# Tuning a minibinder against a DUF3800 domain-containing protein

The target is a DUF3800 domain-containing protein from Staphylococcaceae.

Target sequence: MEIKVALDESGNFGKSGKYIVVGGIQVTNNKPILNFMKRQELKFRKLYPEKFEDEEIKHTNSFPAMRHHYIEKIVEKSEAIHYCVSNKYHCDEAMLKDENILYNYMVFRIVKRIISNNRSLTCLSLLLDNRTIKITRSDSLVDYLKGKIYFDLERPDIELNVQMLDSKNSRLIQAADFIAGTVFHRYTHNNNICYNLIKKKLDCVYHYPYNNF

Starting minibinder sequence: SKSFIKFMIKYLESVLVELKKADPEEKKEMFKEYNFDKKFFNIFYADDDFDPDDKERLKELIKEVDELEAKA

Co-folded model of the target and the binder:
Amino acid sequence: MEIKVALDESGNFGKSGKYIVVGGIQVTNNKPILNFMKRQELKFRKLYPEKFEDEEIKHTNSFPAMRHHYIEKIVEKSEAIHYCVSNKYHCDEAMLKDENILYNYMVFRIVKRIISNNRSLTCLSLLLDNRTIKITRSDSLVDYLKGKIYFDLERPDIELNVQMLDSKNSRLIQAADFIAGTVFHRYTHNNNICYNLIKKKLDCVYHYPYNNF
Amino acid sequence: SKSFIKFMIKYLESVLVELKKADPEEKKEMFKEYNFDKKFFNIFYADDDFDPDDKERLKELIKEVDELEAKA
């Protein structure tokens, strides 16, 4: 069985801000999401050309009713929704020393839950945004995850495929952007309208530090 | 498409459902987002291509949320 997961970040891996989120979608058939994202981009660019004509449509530049519409349909077309949120005020300094350390750990917490909940899994395809806060080589993430899967999870049978893509070239990463943004808004602004849409398909929800979030 | 206005209607119906469950701090954030969002509804009011029944439903829902905000 193959599972596809797209993840994106919301918030800042640097010193500023309390929360940082890694979150996104799990799918087996991605075609409904790809078609939806494409059609909606065309419609919103036609309706609001001054706002979206030259911009990628993202959670941050979408108004609340747009966010709600995107989230509702993304959730409907996803098998599961996953996220990890870190409270940076309570993280060990070792985890904050290099932004890649925390990022890699947060991605691993999601991967661990997916593998644990899908014992028949033979192939995991992971799609990540290459242009946001990530400042290090993707091969270090791949090596970290492979080591964790092989040695910590004892699942050397799982094939891991990792792609780093610009979000403008991946409708799945665009969908993950809306998920991560919704989670970030919940933790930062205490607004549950869109978050309550994702609740029914949440699988991995991880709070870091788990002992002192 | 004539039916594209319906996502606004679905959003406002969701807002009304969630306001019934929300504590006072949650309501503040919901109203803040709602008031920001209202700026983008004008296209649906002015465009003759959208279904008049949908426009009327949208107006009704906006009135209901505004009334709840006034009581809060």
């Amino acid at each position: 069985m193959e599972i596809k997961v797209a993840l994106d970040e919301s918030g800042n891996f640097g010193k500023s801000g309390k929360y940082i989120v890694v979150g996104g979608i799990q799918v087996t058939n991605n075609k409904p999401i790809l078609n939806f994202m494409k059609r909606q981009e065309l419609k919103f660019r036609k309706l609001y050309p001054e706002k979206f004509e030259d911009e990628e449509i993202k959670h941050t530049n979408s108004f609340p009713a747009m966010r709600h519409h995107y989230i509702e349909k993304i959730v409907e077309k996803s098998e599961a929704i996953h996220y990890c949120v870190s409270n940076k005020y309570h993280c060990d300094e070792a985890m904050l020393k290099d932004e890649n350390i925390l990022y890699n750990y947060m991605v691993f917490r999601i991967v661990k839950r997916i593998i644990s909940n899908n014992r028949s899994l033979t192939c995991l395809s992971l799609l990540l945004d290459n242009r946001t806060i990530k400042i290090t080589r993707s091969d270090s993430l791949v090596d970290y995850l492979k080591g964790k899967i092989y040695f910590d999870l004892e699942r050397p049978d799982i094939e891991l495929n990792v792609q780093m893509l610009d979000s403008k070239n991946s409708r799945l990463i665009q969908a993950a952007d809306f998920i991560a943004g919704t989670v970030f808004h919940r933790y930062t602004h205490n607004n549950n309208i869109c978050y309550n849409l994702i609740k029914k398909k949440l699988d991995c929800v991880y709070h870091y530090p788990y002992n002192n979030f | 498409s004539k039916s594209f206005i319906k996502f606004m209607i679905k959003y406002l119906e969701s807002v009304l459902v969630e306001l019934k469950k929300a504590d006072p701090e949650e309501k503040k954030e919901m109203f803040k987002e709602y008031n920001f969002d209202k700026k983008f509804f004008n296209i649906f009011y002015a465009d003759d291509d959208f279904d008049p029944d949908d426009k009327e439903r949208l107006k009704e829902l906006i009135k209901e949320v505004d009334e709840l905000e006034a009581k809060a």

All structures here are computed models, so every effect on binding is a prediction, not a measurement.

## Variant 1: positions 10 and 15

The binder takes two swaps in its first helix, lysine 10 to histidine and valine 15 to phenylalanine. Predicted binding is sharply reduced relative to the starting design.

Lys10 forms a salt bridge with target Glu72, while Val15 only grazes target Ile193. The variant cannot be placed reliably on the target, so its contacts are unknown. Histidine, shorter and usually neutral, may give up the salt bridge, or phenylalanine may crowd its neighbors. The starting design remains the current lead.

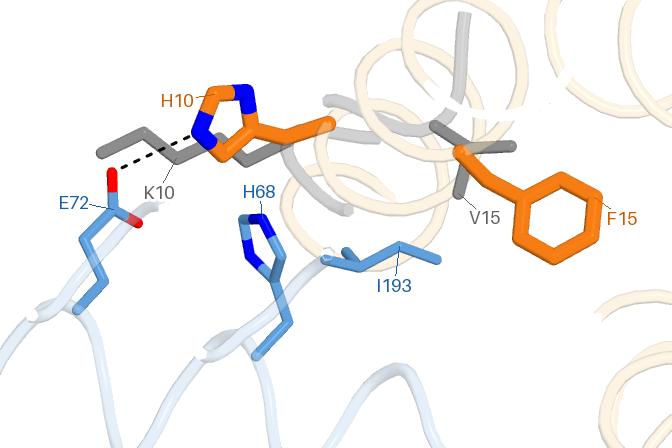
Lysine 10 to histidine and valine 15 to phenylalanine, with old side chains in gray, new ones in orange, and target His68, Glu72 and Ile193 in blue. Only one of the repeated predictions is pictured each time, with dashes for its possible hydrogen bonds; the text counts only contacts that most of the models share.

## Variant 2: position 37

Changing aspartate 37 to methionine, in the binder's second helix, leaves predicted binding greatly reduced.

Asp37 rests against target Pro64 and Ala65 and hydrogen bonds to the Ala65 backbone. With methionine, no dependable arrangement of the complex emerges. A long, nonpolar side chain probably suits this spot poorly, since it needs more room and is a weak hydrogen-bond partner. Asp37 stays.

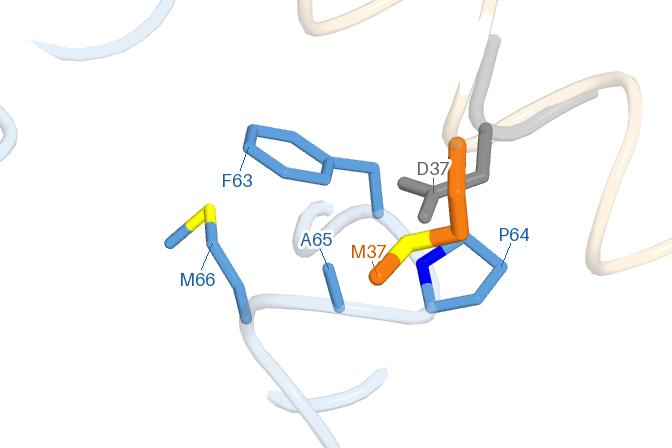
Aspartate 37 to methionine, overlaid on the earlier design's pose beside target Phe63, Pro64, Ala65 and Met66.

## Variant 3: position 11

With tyrosine 11 to tryptophan in the first helix, predicted binding is reduced.

Trp11 lies against the same target residues as Tyr11: Pro64, Ala65 and His68. The losses occur further along the helix, where binder Phe4 leaves target Lys43 and binder Phe7 leaves target Phe44 and Phe63. The larger ring system may nudge the helix out of position, a reason to look beyond the swapped residue. The current lead keeps tyrosine.

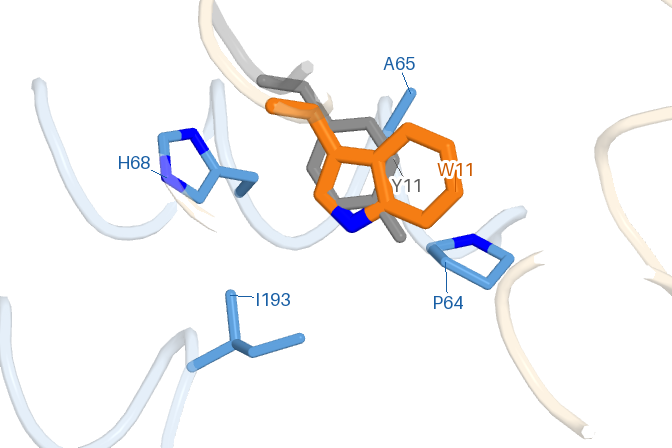
Tyrosine 11 to tryptophan, with target Pro64, Ala65, His68 and Ile193.

## Variant 4: positions 18 and 33

This variant combines glutamate 18 to aspartate in the first helix with glutamate 33 to serine in the second. Predicted binding is much reduced.

Glu18 touches target Ile193 and hydrogen bonds to Asn196. Glu33 touches target Pro64 and hydrogen bonds to His185 and Asn191. Both replacements are shorter and might fall short of these partners, but the variant has no trustworthy pose and the two effects cannot be separated. Neither swap is kept.

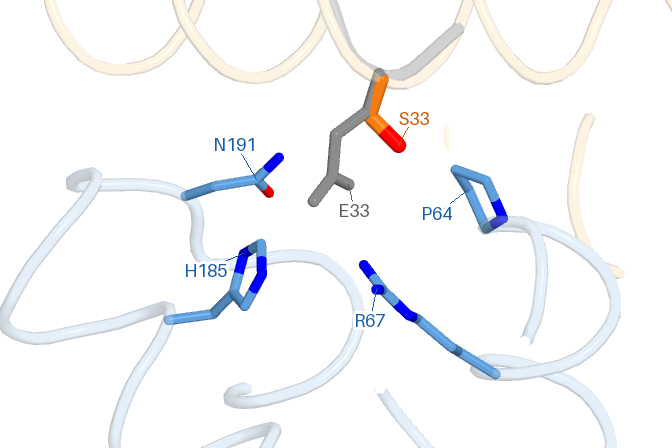
Glutamate 33 to serine, overlaid on the earlier design's pose near target Pro64, Arg67, His185 and Asn191.

## Variant 5: positions 26 and 40

The second helix receives glutamate 26 to glutamine and phenylalanine 40 to tyrosine. Predicted binding is greatly improved.

Glu26 only brushes target Asn190 and Asn192, whereas the neutral Gln26 settles against Asn190. Tyr40 preserves the phenylalanine's backbone hydrogen bond to target Tyr48 and its packing with Tyr48 and Phe63, and it also reaches Lys51. Its hydroxyl plausibly suits this border between aromatic and polar surface. Binder Tyr11 additionally gains contact with target Ile193. Either swap could be responsible for the gain, and both enter the current lead.

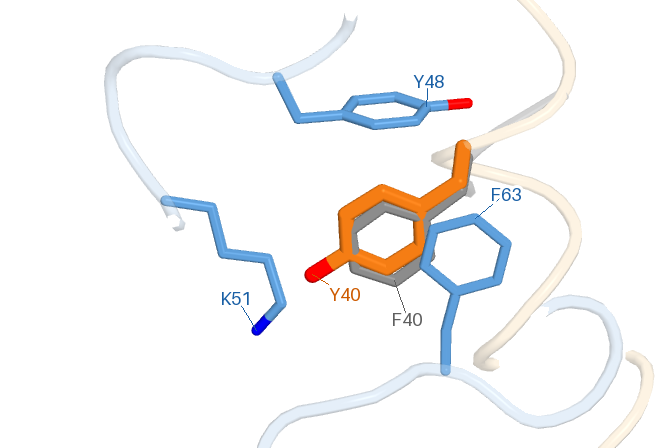
Phenylalanine 40 to tyrosine, with target Tyr48, Lys51 and Phe63.

## Variant 6: position 29

After a swap of glutamate 29 to methionine in the second helix, predicted binding is reduced.

Both side chains lie against target His189, but binder Tyr11 loses its new contact with target Ile193. Methionine offers similar length without the carboxylate, which may be a better match for the histidines and asparagines of this patch. Glu29 is retained.

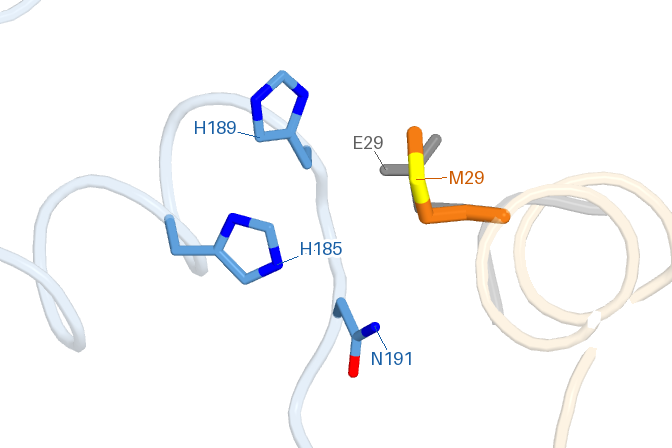
Glutamate 29 to methionine, with target His185, His189 and Asn191.

## Variant 7: position 37

Here the swap is aspartate 37 to serine, and predicted binding is improved.

Ser37 keeps the hydrogen bond to the backbone of target Ala65 and the contact with Pro64, though it no longer packs against Ala65. Serine may win by making that bond without holding a charge against a largely nonpolar patch. Together with the methionine result, this points to a small, polar residue here. Ser37 joins the current lead.

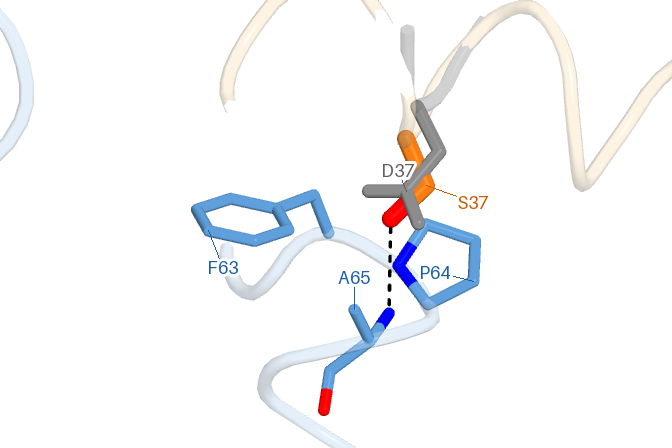
Aspartate 37 to serine, with target Phe63, Pro64 and Ala65.

## Variant 8: positions 8 and 33

Methionine 8 to alanine in the first helix is paired with glutamate 33 to glycine in the second. Predicted binding is improved.

By now Met8 only skims target Tyr48, and Ala8 has no lasting target contact. Gly33 scarcely meets target Pro64 and gives up the glutamate's hydrogen bonds to His185 and Asn191. Binder Glu29 now bonds to His185 instead, perhaps helped by the removal of a nearby negative charge. Meanwhile, binder Tyr11 leaves target Ile193, and binder Phe36 and Ser37 leave Pro64.

With so much lost, the contacts do not fully explain the gain. Both swaps are carried forward. Since Glu33 proves dispensable here, suspicion in variant 4 shifts toward position 18.

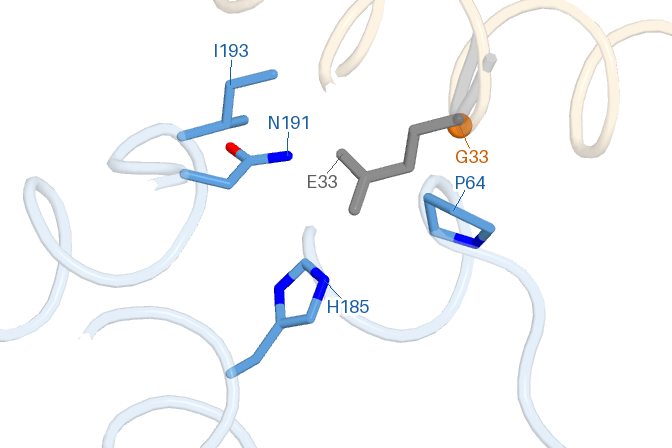
Glutamate 33 to glycine, with target Pro64, His185, Asn191 and Ile193.

## Variant 9: positions 4 and 18

The first helix takes phenylalanine 4 to glutamate and glutamate 18 to leucine. The result is steeply reduced predicted binding.

Phe4 nestles against target Lys43, Phe44 and Leu47, a mostly greasy surface where a carboxylate is likely unwelcome. Leucine at 18 cannot reproduce the side-chain hydrogen bond to target Asn196. The modeling finds no convincing placement, and either swap could be the cause. The current lead stands.

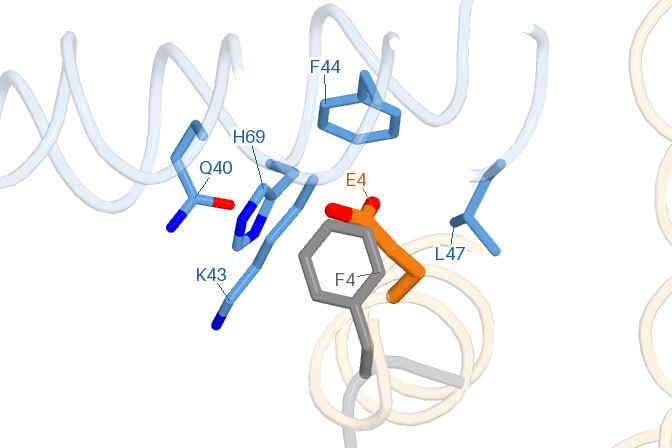
Phenylalanine 4 to glutamate, overlaid on the earlier design's pose near target Gln40, Lys43, Phe44, Leu47 and His69.

## Variant 10: positions 36 and 40

With phenylalanine 36 to glutamate and tyrosine 40 to glutamine, both in the second helix, predicted binding is essentially unchanged.

Glu36 keeps the phenylalanine's contact with target Phe63 and adds Pro64. Binder Gln40 loses target Lys51 but still packs against Tyr48 and Phe63 and retains the backbone hydrogen bond to Tyr48. Neither ring appears essential, although opposing effects could be canceling. The swaps are not adopted.

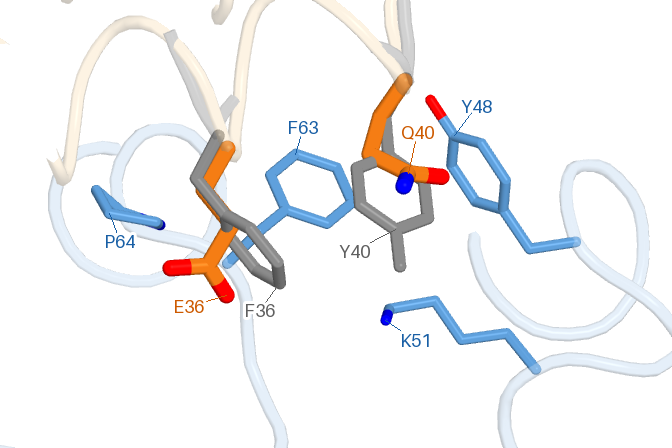
Tyrosine 40 to glutamine and phenylalanine 36 to glutamate, with target Tyr48, Lys51, Phe63 and Pro64.

## Variant 11: positions 15 and 36

Valine 15 to leucine and phenylalanine 36 to leucine together leave predicted binding about the same.

Leu15 makes fuller contact with target Ile193 than valine does. Leu36 only brushes target Phe63 and Pro64, where phenylalanine sits firmly against Phe63. A small gain may offset a small loss, or neither contact may matter much. The current lead keeps Val15 and Phe36.

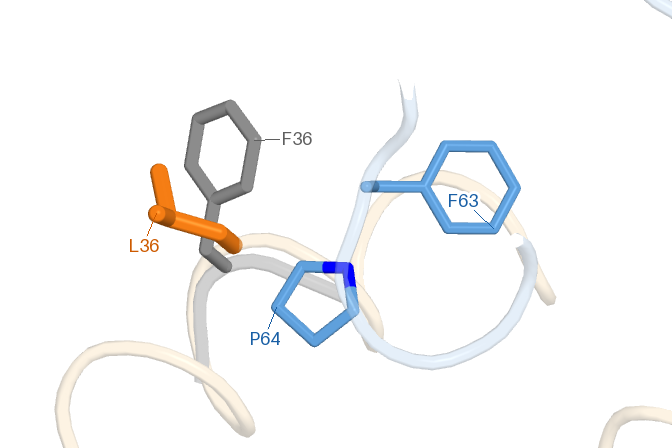
Phenylalanine 36 to leucine, with target Phe63 and Pro64.

## Variant 12: positions 11 and 36

The swaps are tyrosine 11 to phenylalanine and phenylalanine 36 to methionine. Predicted binding holds roughly steady.

Phe11 covers target Pro64, Ala65 and His68 just as tyrosine does, suggesting that the ring matters more than the hydroxyl. Met36 trades target Phe63 for Pro64, another sign that this position is permissive. Neither swap is carried forward.

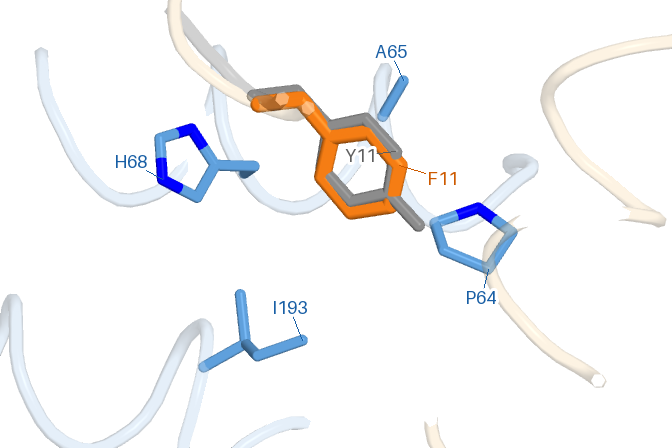
Tyrosine 11 to phenylalanine, with target Pro64, Ala65, His68 and Ile193.

## Variant 13: positions 10 and 41

Lysine 10 to arginine comes with phenylalanine 41 to valine in the second helix, and predicted binding is little changed.

Arg10 preserves the salt bridge to target Glu72 and adds packing against it, while remaining near the like charge of target Lys73. Phe41 rests on target Ala65, whereas Val41 only grazes Tyr48, Phe63 and Ala65. Binder Phe44 replaces binder Ile43 against target Leu47. Either positive side chain seems workable at position 10, and the current lead stays as it is.

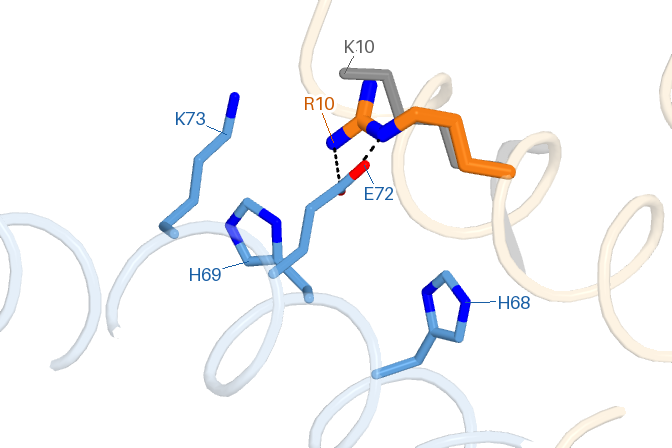
Lysine 10 to arginine, with target His68, His69, Glu72 and Lys73.

## Variant 14: position 11

On swapping tyrosine 11 to methionine, predicted binding is strongly reduced.

Met11 still touches target Ala65 and His68 but loses Pro64. Across the interface, binder Gln26 loses a hydrogen bond that it makes in the current lead to the backbone of target Asn190. A flexible chain probably cannot replace a flat ring against the proline. With phenylalanine tolerated and tryptophan disfavored, the site appears to select for both shape and size. Tyr11 stays.

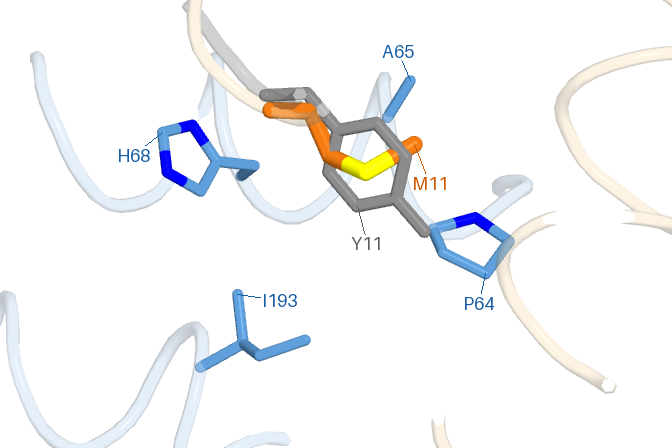
Tyrosine 11 to methionine, with target Pro64, Ala65, His68 and Ile193.

## Variant 15: position 3

Serine 3 to glutamate, near the start of the first helix, leaves predicted binding effectively unchanged.

Neither side chain makes lasting contact with the target, so the added charge probably has little to act on. Ser3 is kept.

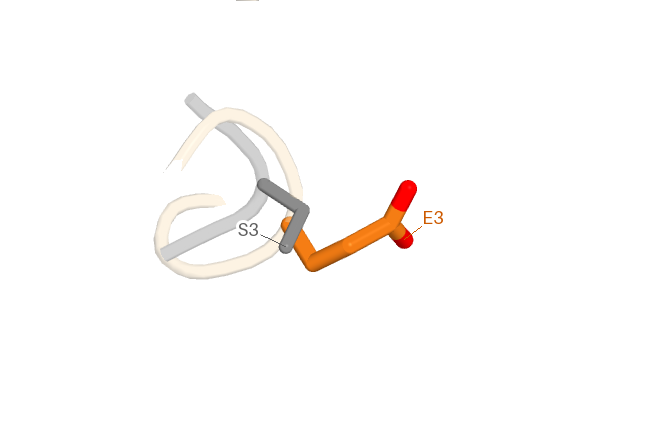
Serine 3 to glutamate, with no target residue close enough to be drawn.

## Variant 16: positions 29 and 40

The second helix takes glutamate 29 to threonine and tyrosine 40 to isoleucine. Predicted binding is reduced by a wide margin.

Thr29 keeps contact with target Asn191 but loses the glutamate's packing with His189 and hydrogen bond to His185. Ile40 still touches target Tyr48 and Phe63, but loses Lys51 and the backbone hydrogen bond to Tyr48. Binder Gln26 also loses its bond to target Asn190.

Both new residues branch close to the backbone, which tends to be unfavorable in helices, and both have less reach. The blame cannot be divided between them, and neither is kept.

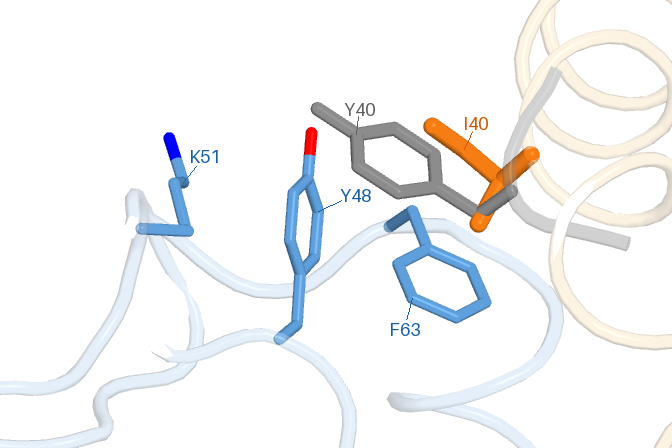
Tyrosine 40 to isoleucine, with target Tyr48, Lys51 and Phe63.

## What the target wants from a binder

The best design overall is variant 8, with a confidently modeled interface and greatly improved predicted binding over the start. It carries methionine 8 to alanine, glutamate 26 to glutamine, glutamate 33 to glycine, aspartate 37 to serine and phenylalanine 40 to tyrosine.

Final sequence: SKSFIKFAIKYLESVLVELKKADPEQKKEMFKGYNFSKKYFNIFYADDDFDPDDKERLKELIKEVDELEAKA

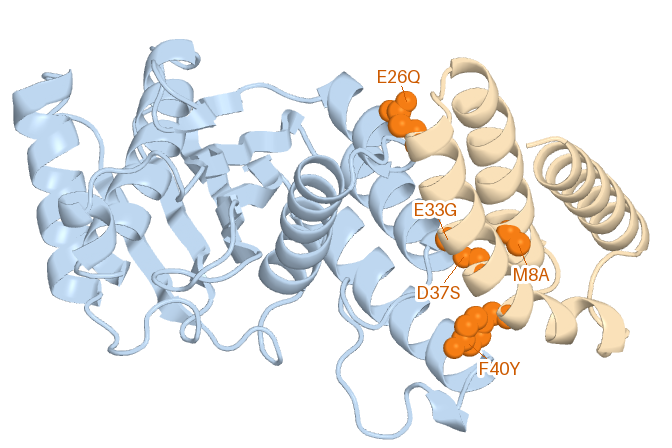
The final complex, with the target in pale blue, the binder in pale orange and side chains that differ from the start as orange spheres.

On the binder's first helix, the predictions favor tyrosine or phenylalanine at position 11, against target Pro64, Ala65 and His68. Phe4 and Phe7 cover the neighboring surface around target Phe44, though neither is tested alone. Polar contacts accompany these rings: lysine or arginine at 10 for target Glu72, Ser14 for His68, and Glu18 for Asn196. The evidence for positions 10 and 18 comes only from paired swaps, and Ser14 is never varied.

On the second helix, they favor a small hydrogen-bonding residue at 37 for the target's Ala65 backbone, and glutamate at 29 beside target His185 and His189. Gln26 and Tyr40 are favored as a pair, reaching target Asn190 and the Tyr48 and Phe63 patch respectively. Glutamine also seems acceptable at 40, where it preserves the backbone bond to Tyr48. Small residues at 8 and 33 are favored together, while positions 3 and 36 look forgiving.

The predictions argue against methionine at 11, 29 or 37 and tryptophan at 11. Less certainly, they warn against a charge at 4, histidine at 10, phenylalanine at 15, replacing Glu18, and combining threonine at 29 with isoleucine at 40.